Q: What surface does the binder cover on this target, an oxidoreductase from Streptomyces?

The target sequence: MTTNDSLVLRVAGRPVGRYITRPELPARLSPRPYLHPVTTLSGTAVTELSPADHLHHLGVGVAVPGVEGHNFWGGRTYVRDQGPTELDNHGSQRHTAYQLRDPDGFVEELRWMASAGELLRERRTVAATELTDTAWALDFTFSLTNTTGAPVSIGRSR

The starting binder, a 63-residue minibinder: MSEEELYRLKIKKPIRVNNIEIEELEILVDKKKLPDVEIRIKVKLKDDGTVDVRIFIEEKEEN

Computed backbone of the complex, before any changes:
Amino acid sequence: MTTNDSLVLRVAGRPVGRYITRPELPARLSPRPYLHPVTTLSGTAVTELSPADHLHHLGVGVAVPGVEGHNFWGGRTYVRDQGPTELDNHGSQRHTAYQLRDPDGFVEELRWMASAGELLRERRTVAATELTDTAWALDFTFSLTNTTGAPVSIGRSR
Amino acid sequence: MSEEELYRLKIKKPIRVNNIEIEELEILVDKKKLPDVEIRIKVKLKDDGTVDVRIFIEEKEEN
């Protein structure tokens, strides 16, 4: 029985990446979908998951250190004049639906959640394309929609 | 395991889409150090706020 929370991307029948839809992660890692392992066409893994010195590094995924003061990156939050600081401010990215699923790609909708509720909706498209018999490309496209009634700032945490 | 390369895209001017202001966007690819594999990353931030990332993964033939 395969988990309902993962997909395998394939290029010409070869597995090249595993996408984890709803990983069970502690809040301090800012839970989010990710791709791991991602491999060459011959199967050599090129990504890492939660290395010992950076537990919040999760293969390939979207991570942002600040959205309206909430940490969607994981780990400590950089605070001006203090540096990296342990804060209780982590957000999460939650799967809501796959709009399209094929062996070589998918379209997904997600919600970016903070403690007080949803901040953003995301449409994510991931696709794998063979380039040569030894090379392929992972295309990762996303767009964000503000679902609050107020302006949302991404990038700076104040 | 080591972090060989962190890719960071800093936007020179804010983009405003759907009442969102994007001042800084970072792309992180935490990859293994693999001498027989080449990884290249192209990033495009469109005016409508869509982010396109293409990660090229190529293995060298000698191994």

A: It pairs backbone to backbone with the target's strands around Trp136–Phe142 and Val152–Ile154, and covers loops bearing Thr40, Val46, His57 and Trp73. All structures and outcomes here are computed, so a prediction decides each verdict, never an experiment.

Q: Is the binder substitution L28A likely to be harmful to binding?

A: No, it is predicted to be neutral. The binder's Leu28, in a strand, rests against target Trp73, which alanine only grazes. That contact seems dispensable here, but without a gain the starting design stays.

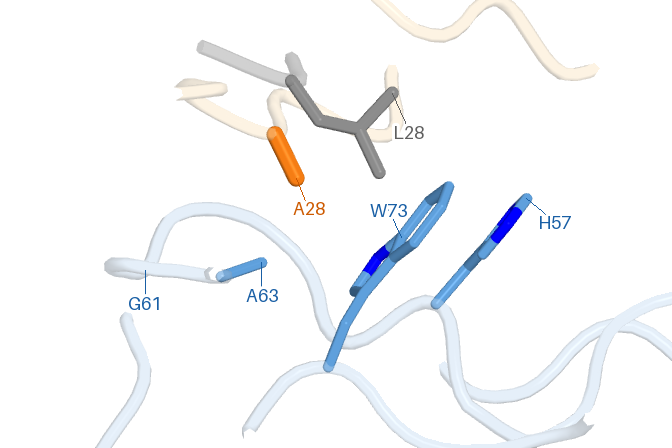
L28A near target His57 and Trp73, with the old side chain gray, the new one orange and target residues blue. Each close-up shows one of several predicted models, with close polar atoms joined by dashes; a bond that most other predictions lack is treated as absent in the text.

Q: Does binding rise after L28F?

A: No, predicted binding stays flat. Phenylalanine keeps the contact with target Trp73, while binder Glu26 loses its own. An aromatic partner for the tryptophan brings no evident advantage.

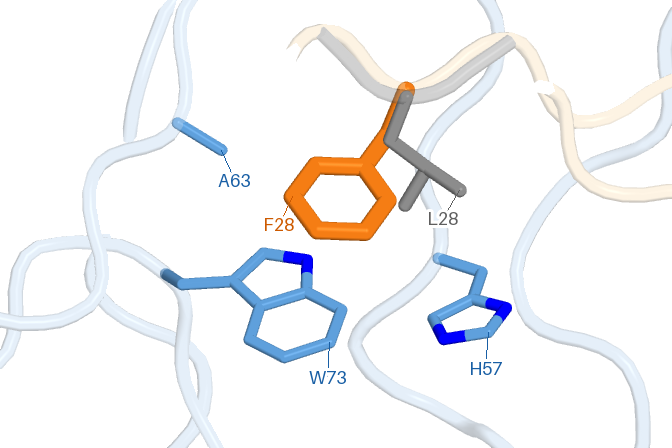
L28F beside target His57, Ala63 and Trp73.

Q: Would E23S, D52L and F56M together help or hurt the interaction?

A: Neither, really, in the prediction. Binder Ser23 keeps the backbone bond to target Ile154 and adds a hydrogen bond there. Binder Leu52 trades a hydrogen bond with target Thr141 for nonpolar contact, and methionine covers target Leu131 as phenylalanine does.

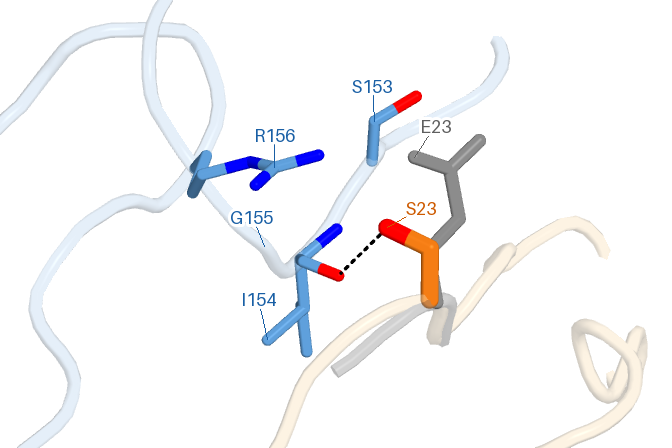
E23S beside target Ser153, Ile154 and Arg156.

Q: Do N19G, D30S and V53I leave binding intact?

A: Yes, and predicted binding improves, making this candidate the best design so far. Binder Asp30 sits near target Glu48, a like charge; serine removes that pairing and forms backbone bonds with target Glu48 and Gly59. Binder Gly19 and Ile53 keep their backbone bonds, and binder Asn18 gains one hydrogen bond to target Leu144. Relieved repulsion is plausible, but no substitution can take sole credit.

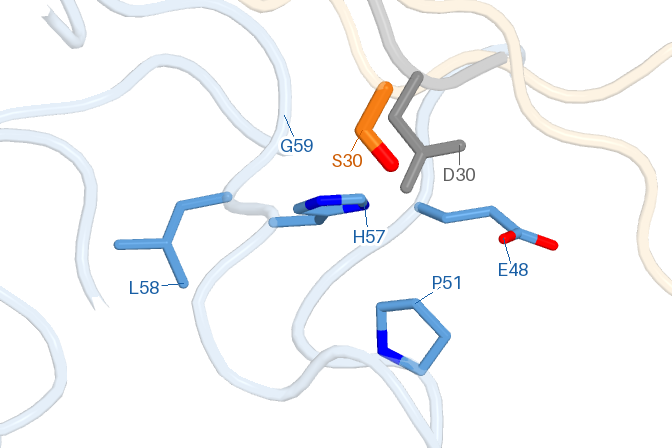
D30S among target Glu48, His57 and Gly59.

Q: Are E23D, E24D and S30H likely to be harmful?

A: Yes, the prediction worsens. Binder His30 hydrogen-bonds to target His57 but loses serine's backbone bonds to target Glu48 and Gly59, while the aspartates change little. The ring may be too bulky, though it isn't tested alone.

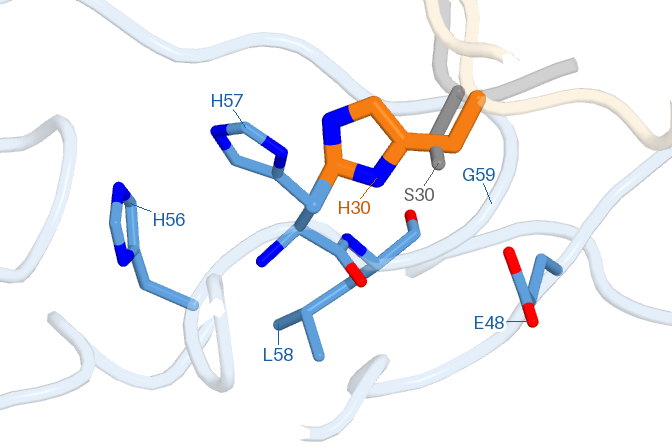
S30H among target Glu48, His57 and Gly59.

Q: Does binding rise after K32E, G49N and E59K?

A: No, it is predicted to fall. Binder position 32 loses its hold on target Val46–Glu48, perhaps through repulsion. Lysine at binder position 59 exchanges hydrogen bonds to target Thr40 and Ser42 for one to Thr44. Binder Asn49's new bonds to target Leu144 apparently don't compensate.

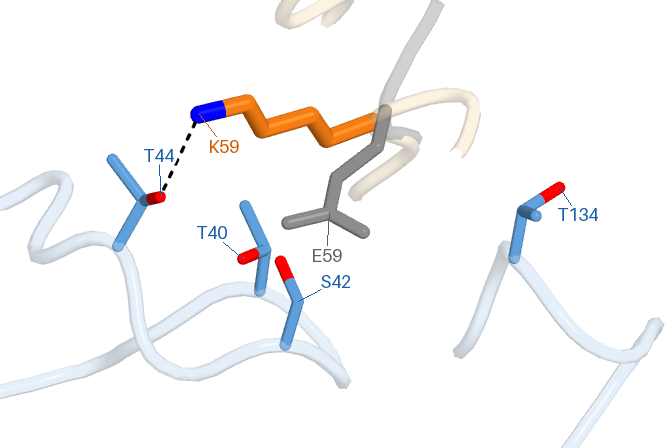
E59K near target Thr40, Ser42 and Thr44.

Q: Would L6F help or hurt?

A: Hurt, by the prediction. The binder's Leu6, in its first strand, touches target His57 and Trp73; phenylalanine keeps only His57. Binder Asn18 also lets go of target Leu144–Asn146, so the rigid ring may shift how the binder sits.

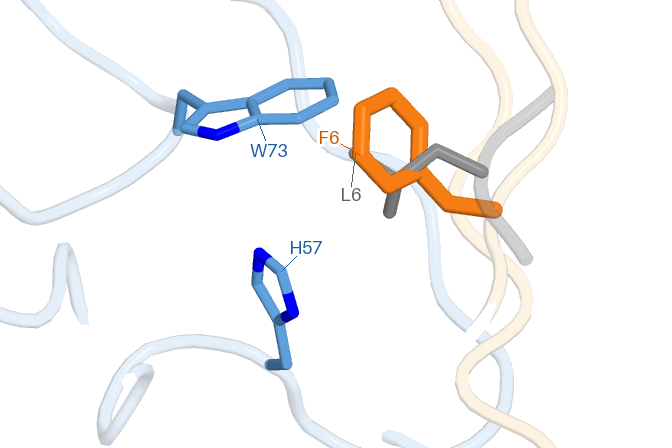
L6F beside target His57 and Trp73.

Q: Does I20R leave binding intact?

A: No, it impairs predicted binding. Binder Ile20 nestles among target Leu120, Leu144, Thr145, Asn146 and Ile154. Arginine abandons them for target Pro151, probably because its charge suits that largely hydrophobic patch poorly.

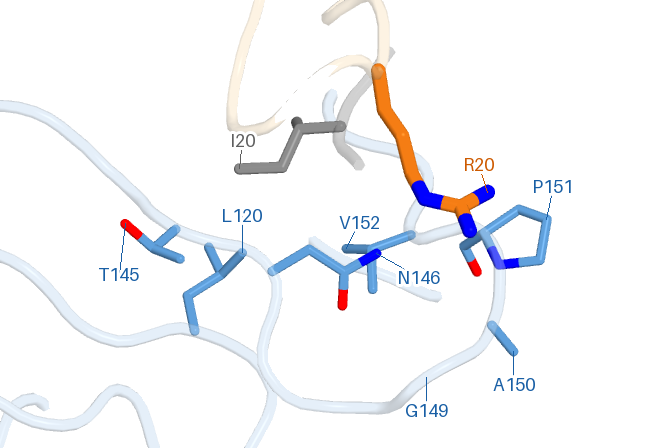
I20R near target Leu120, Asn146 and Pro151.

Q: Is L6M likely to be harmful?

A: No, likely neutral. Methionine keeps target His57 and loses Trp73, just as phenylalanine does, so that loss alone hardly explains the L6F result. A flexible chain may simply fit more easily.

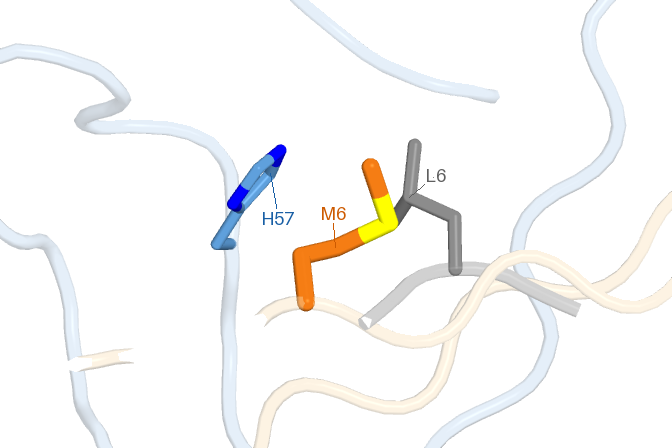
L6M beside target His57, with the old binder laid onto the new pose.

Q: Does binding rise after V37F?

A: No, the prediction has it falling. Binder Val37, in a strand, touches target Thr40. Phenylalanine reaches target Val46 as well, but binder Asn18 loses its contacts. Extra bulk here may cost the fit elsewhere.

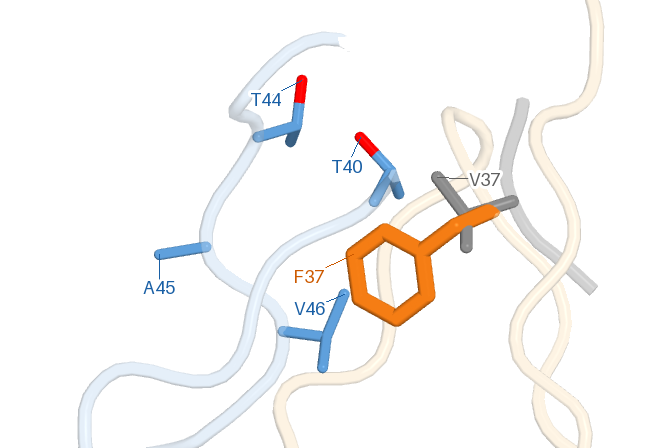
V37F near target Thr40 and Val46.

Q: Would I20L, I22V and K32E help or hurt?

A: They are expected to hurt. Binder Leu20 stays in the hydrophobic patch, and position 22 still only brushes target Ile154. Binder Glu32 keeps the backbone bond to target Val46 but puts negative charge beside target Glu48. That is a reasonable suspect, though not an isolated one.

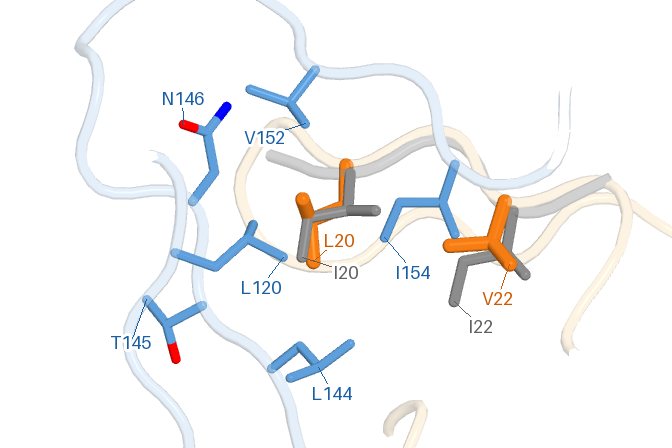
I20L and I22V near target Leu120, Leu144 and Ile154.

Q: Does E21D leave binding intact?

A: Yes, predicted binding is essentially untouched. This binder strand position bonds to target Val152 and Ile154 through its backbone, which the shorter side chain does equally well.

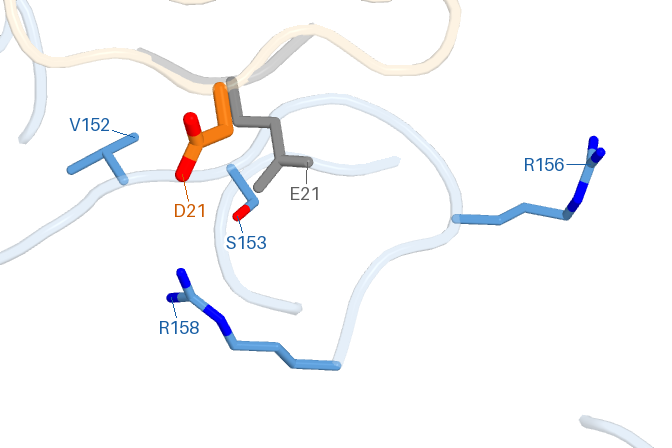
E21D near target Val152, Ser153 and Arg156.

Q: Is E59A likely to be harmful?

A: Yes, the predicted loss is large. Binder Glu59, at the end of a strand, hydrogen-bonds to target Thr40 and Ser42. Alanine retains only the backbone bond to target Thr134, and binder Asn18 detaches too. The carboxylate, a good partner for hydroxyl groups, seems to anchor this end.

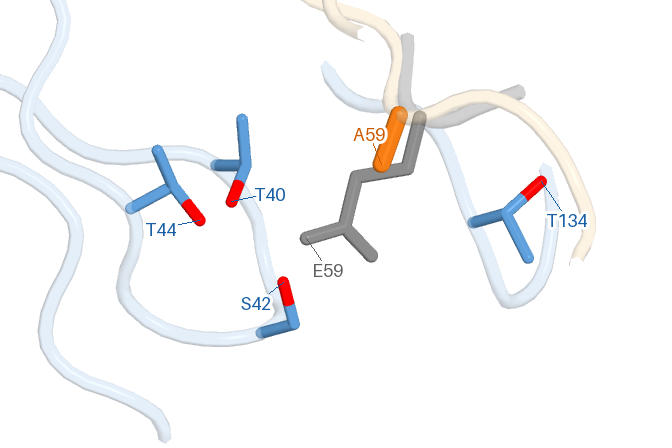
E59A near target Thr40, Ser42 and Thr134.

Q: Does binding rise after S2K, L28Y and V51L?

A: No, modelled binding falls. Binder Lys2 trades a hydrogen bond to target Glu48 for a salt bridge with target Asp53. Binder Tyr28 keeps target Trp73 but swaps His57 for Pro65, and binder Leu51 still holds target Phe142. Binder Asn18 loses its contacts, and the blame can't be apportioned.

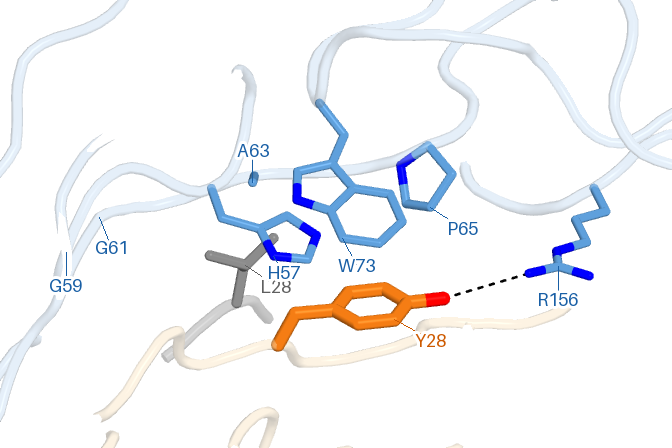
L28Y among target His57, Pro65 and Trp73.

Q: Would L34K help or hurt?

A: Hurt, as computed. The binder's loop residue Leu34 lies against target Val46, while lysine turns to target Thr44, and binder Asn18 again comes away. The valine probably prefers a nonpolar neighbor.

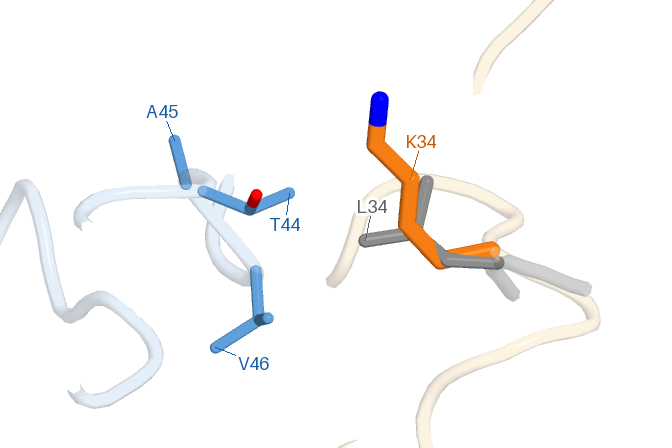
L34K near target Thr44 and Val46.

Q: Does V29I leave binding intact?

A: Yes, and the prediction improves, so this becomes the best design so far. Either side chain, in a binder strand, only skims target Gly59 and Val60. Elsewhere, binder Arg54 gains contact with target Asp139 and binder Glu59 loses its hydrogen bond to target Thr40. These contacts don't explain the gain.

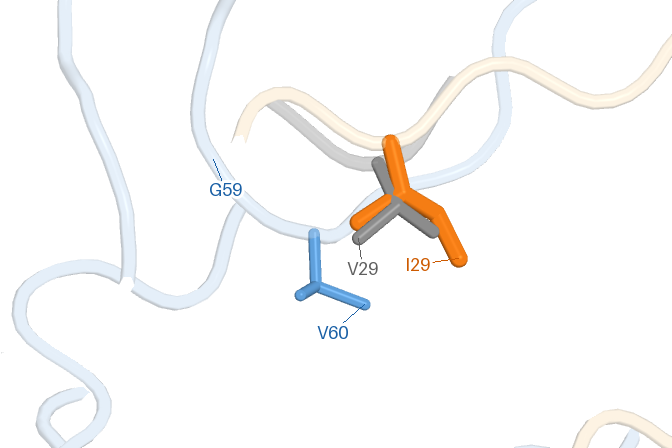
V29I beside target Gly59 and Val60.

Q: Are L28A, I29M and D52S likely to be harmful?

A: Yes, predicted binding drops sharply. Binder Ala28 gives up target His57 and Trp73, Met29 settles against target Val60, and Ser52 loses the hydrogen bond to target Thr141. L28A alone is neutral in the starting design, so the other substitutions, the combination or the altered background may be responsible.

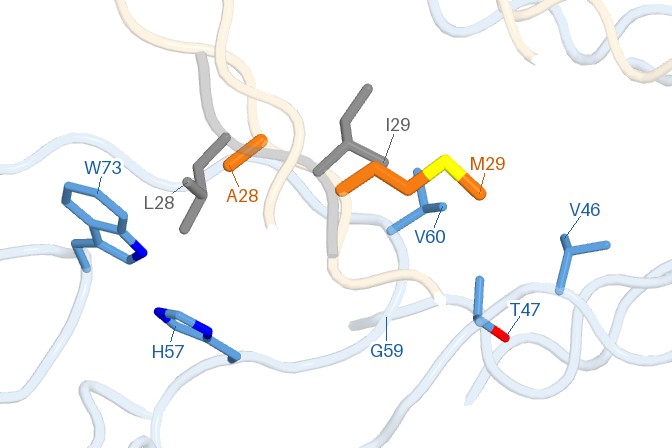
L28A and I29M near target His57, Val60 and Trp73.

Q: Does binding rise after S30T?

A: No, it falls in the prediction. Threonine keeps the backbone bonds to target Glu48 and Gly59 and presses against Glu48, while binder Glu4 and Asn18 lose contacts. Even an added methyl group may crowd this spot.

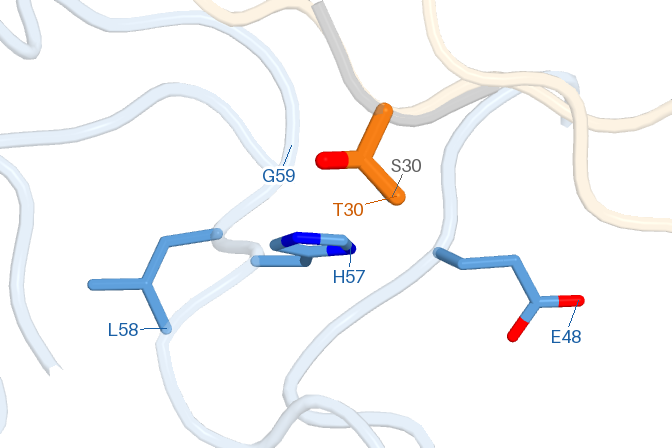
S30T among target Glu48, His57 and Gly59.

Q: Would K32V help or hurt?

A: It is predicted to hurt badly. Valine keeps the backbone bond and contact with target Val46 but loses Thr47, and binder Glu4 and Asn18 lose contacts. Lysine's reach and its positive charge near target Glu48 may both matter, which would also fit the K32E candidates.

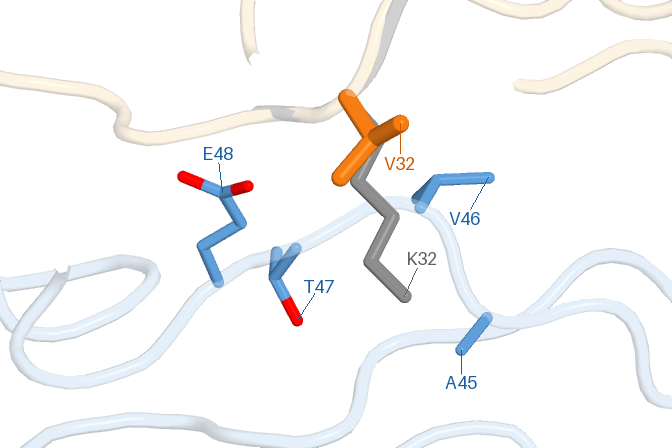
K32V along target Val46, Thr47 and Glu48.

Q: Which design is best overall?

A: The one carrying N19G, V29I, D30S and V53I. Its predicted binding is far better than the starting design's, with a confidently modelled interface.

Its sequence: MSEEELYRLKIKKPIRVNGIEIEELEILISKKKLPDVEIRIKVKLKDDGTVDIRIFIEEKEEN

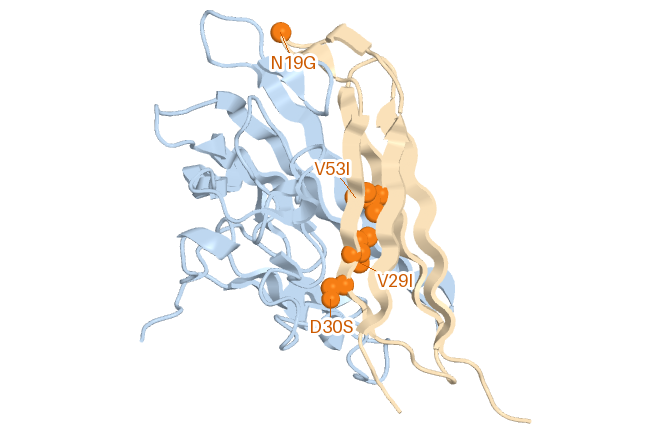
The final complex, with the target pale blue, the binder pale orange and side chains that differ from the start as orange spheres.

Q: What does this target want from a binder?

A: The predictions favor backbone pairing, through binder positions 51–59 and 21–23, supported by particular side chains. On the binder, they favor hydrophobic Ile20 against target Leu120, Leu144 and Ile154, Leu34 against target Val46, and compact Val37 by target Thr40. They also favor Glu59 for hydrogen bonding around target Ser42, small uncharged Ser30 and long, positive Lys32 near target Glu48, and isoleucine at 29 for unclear reasons.

Binder position 21 tolerates aspartate, 6 tolerates methionine, and 28 accepts alanine or phenylalanine in the starting design. The predictions argue against phenylalanine at 6 or 37, positive charge at 20 or 34, larger side chains at 30, and shortening 32 or 59. Acids facing target Glu48 also look unfavorable, though that evidence comes from combined substitutions. Most weaker candidates loosen binder Asn18 from target Leu144–Asn146, so that contact is worth checking even after a distant substitution.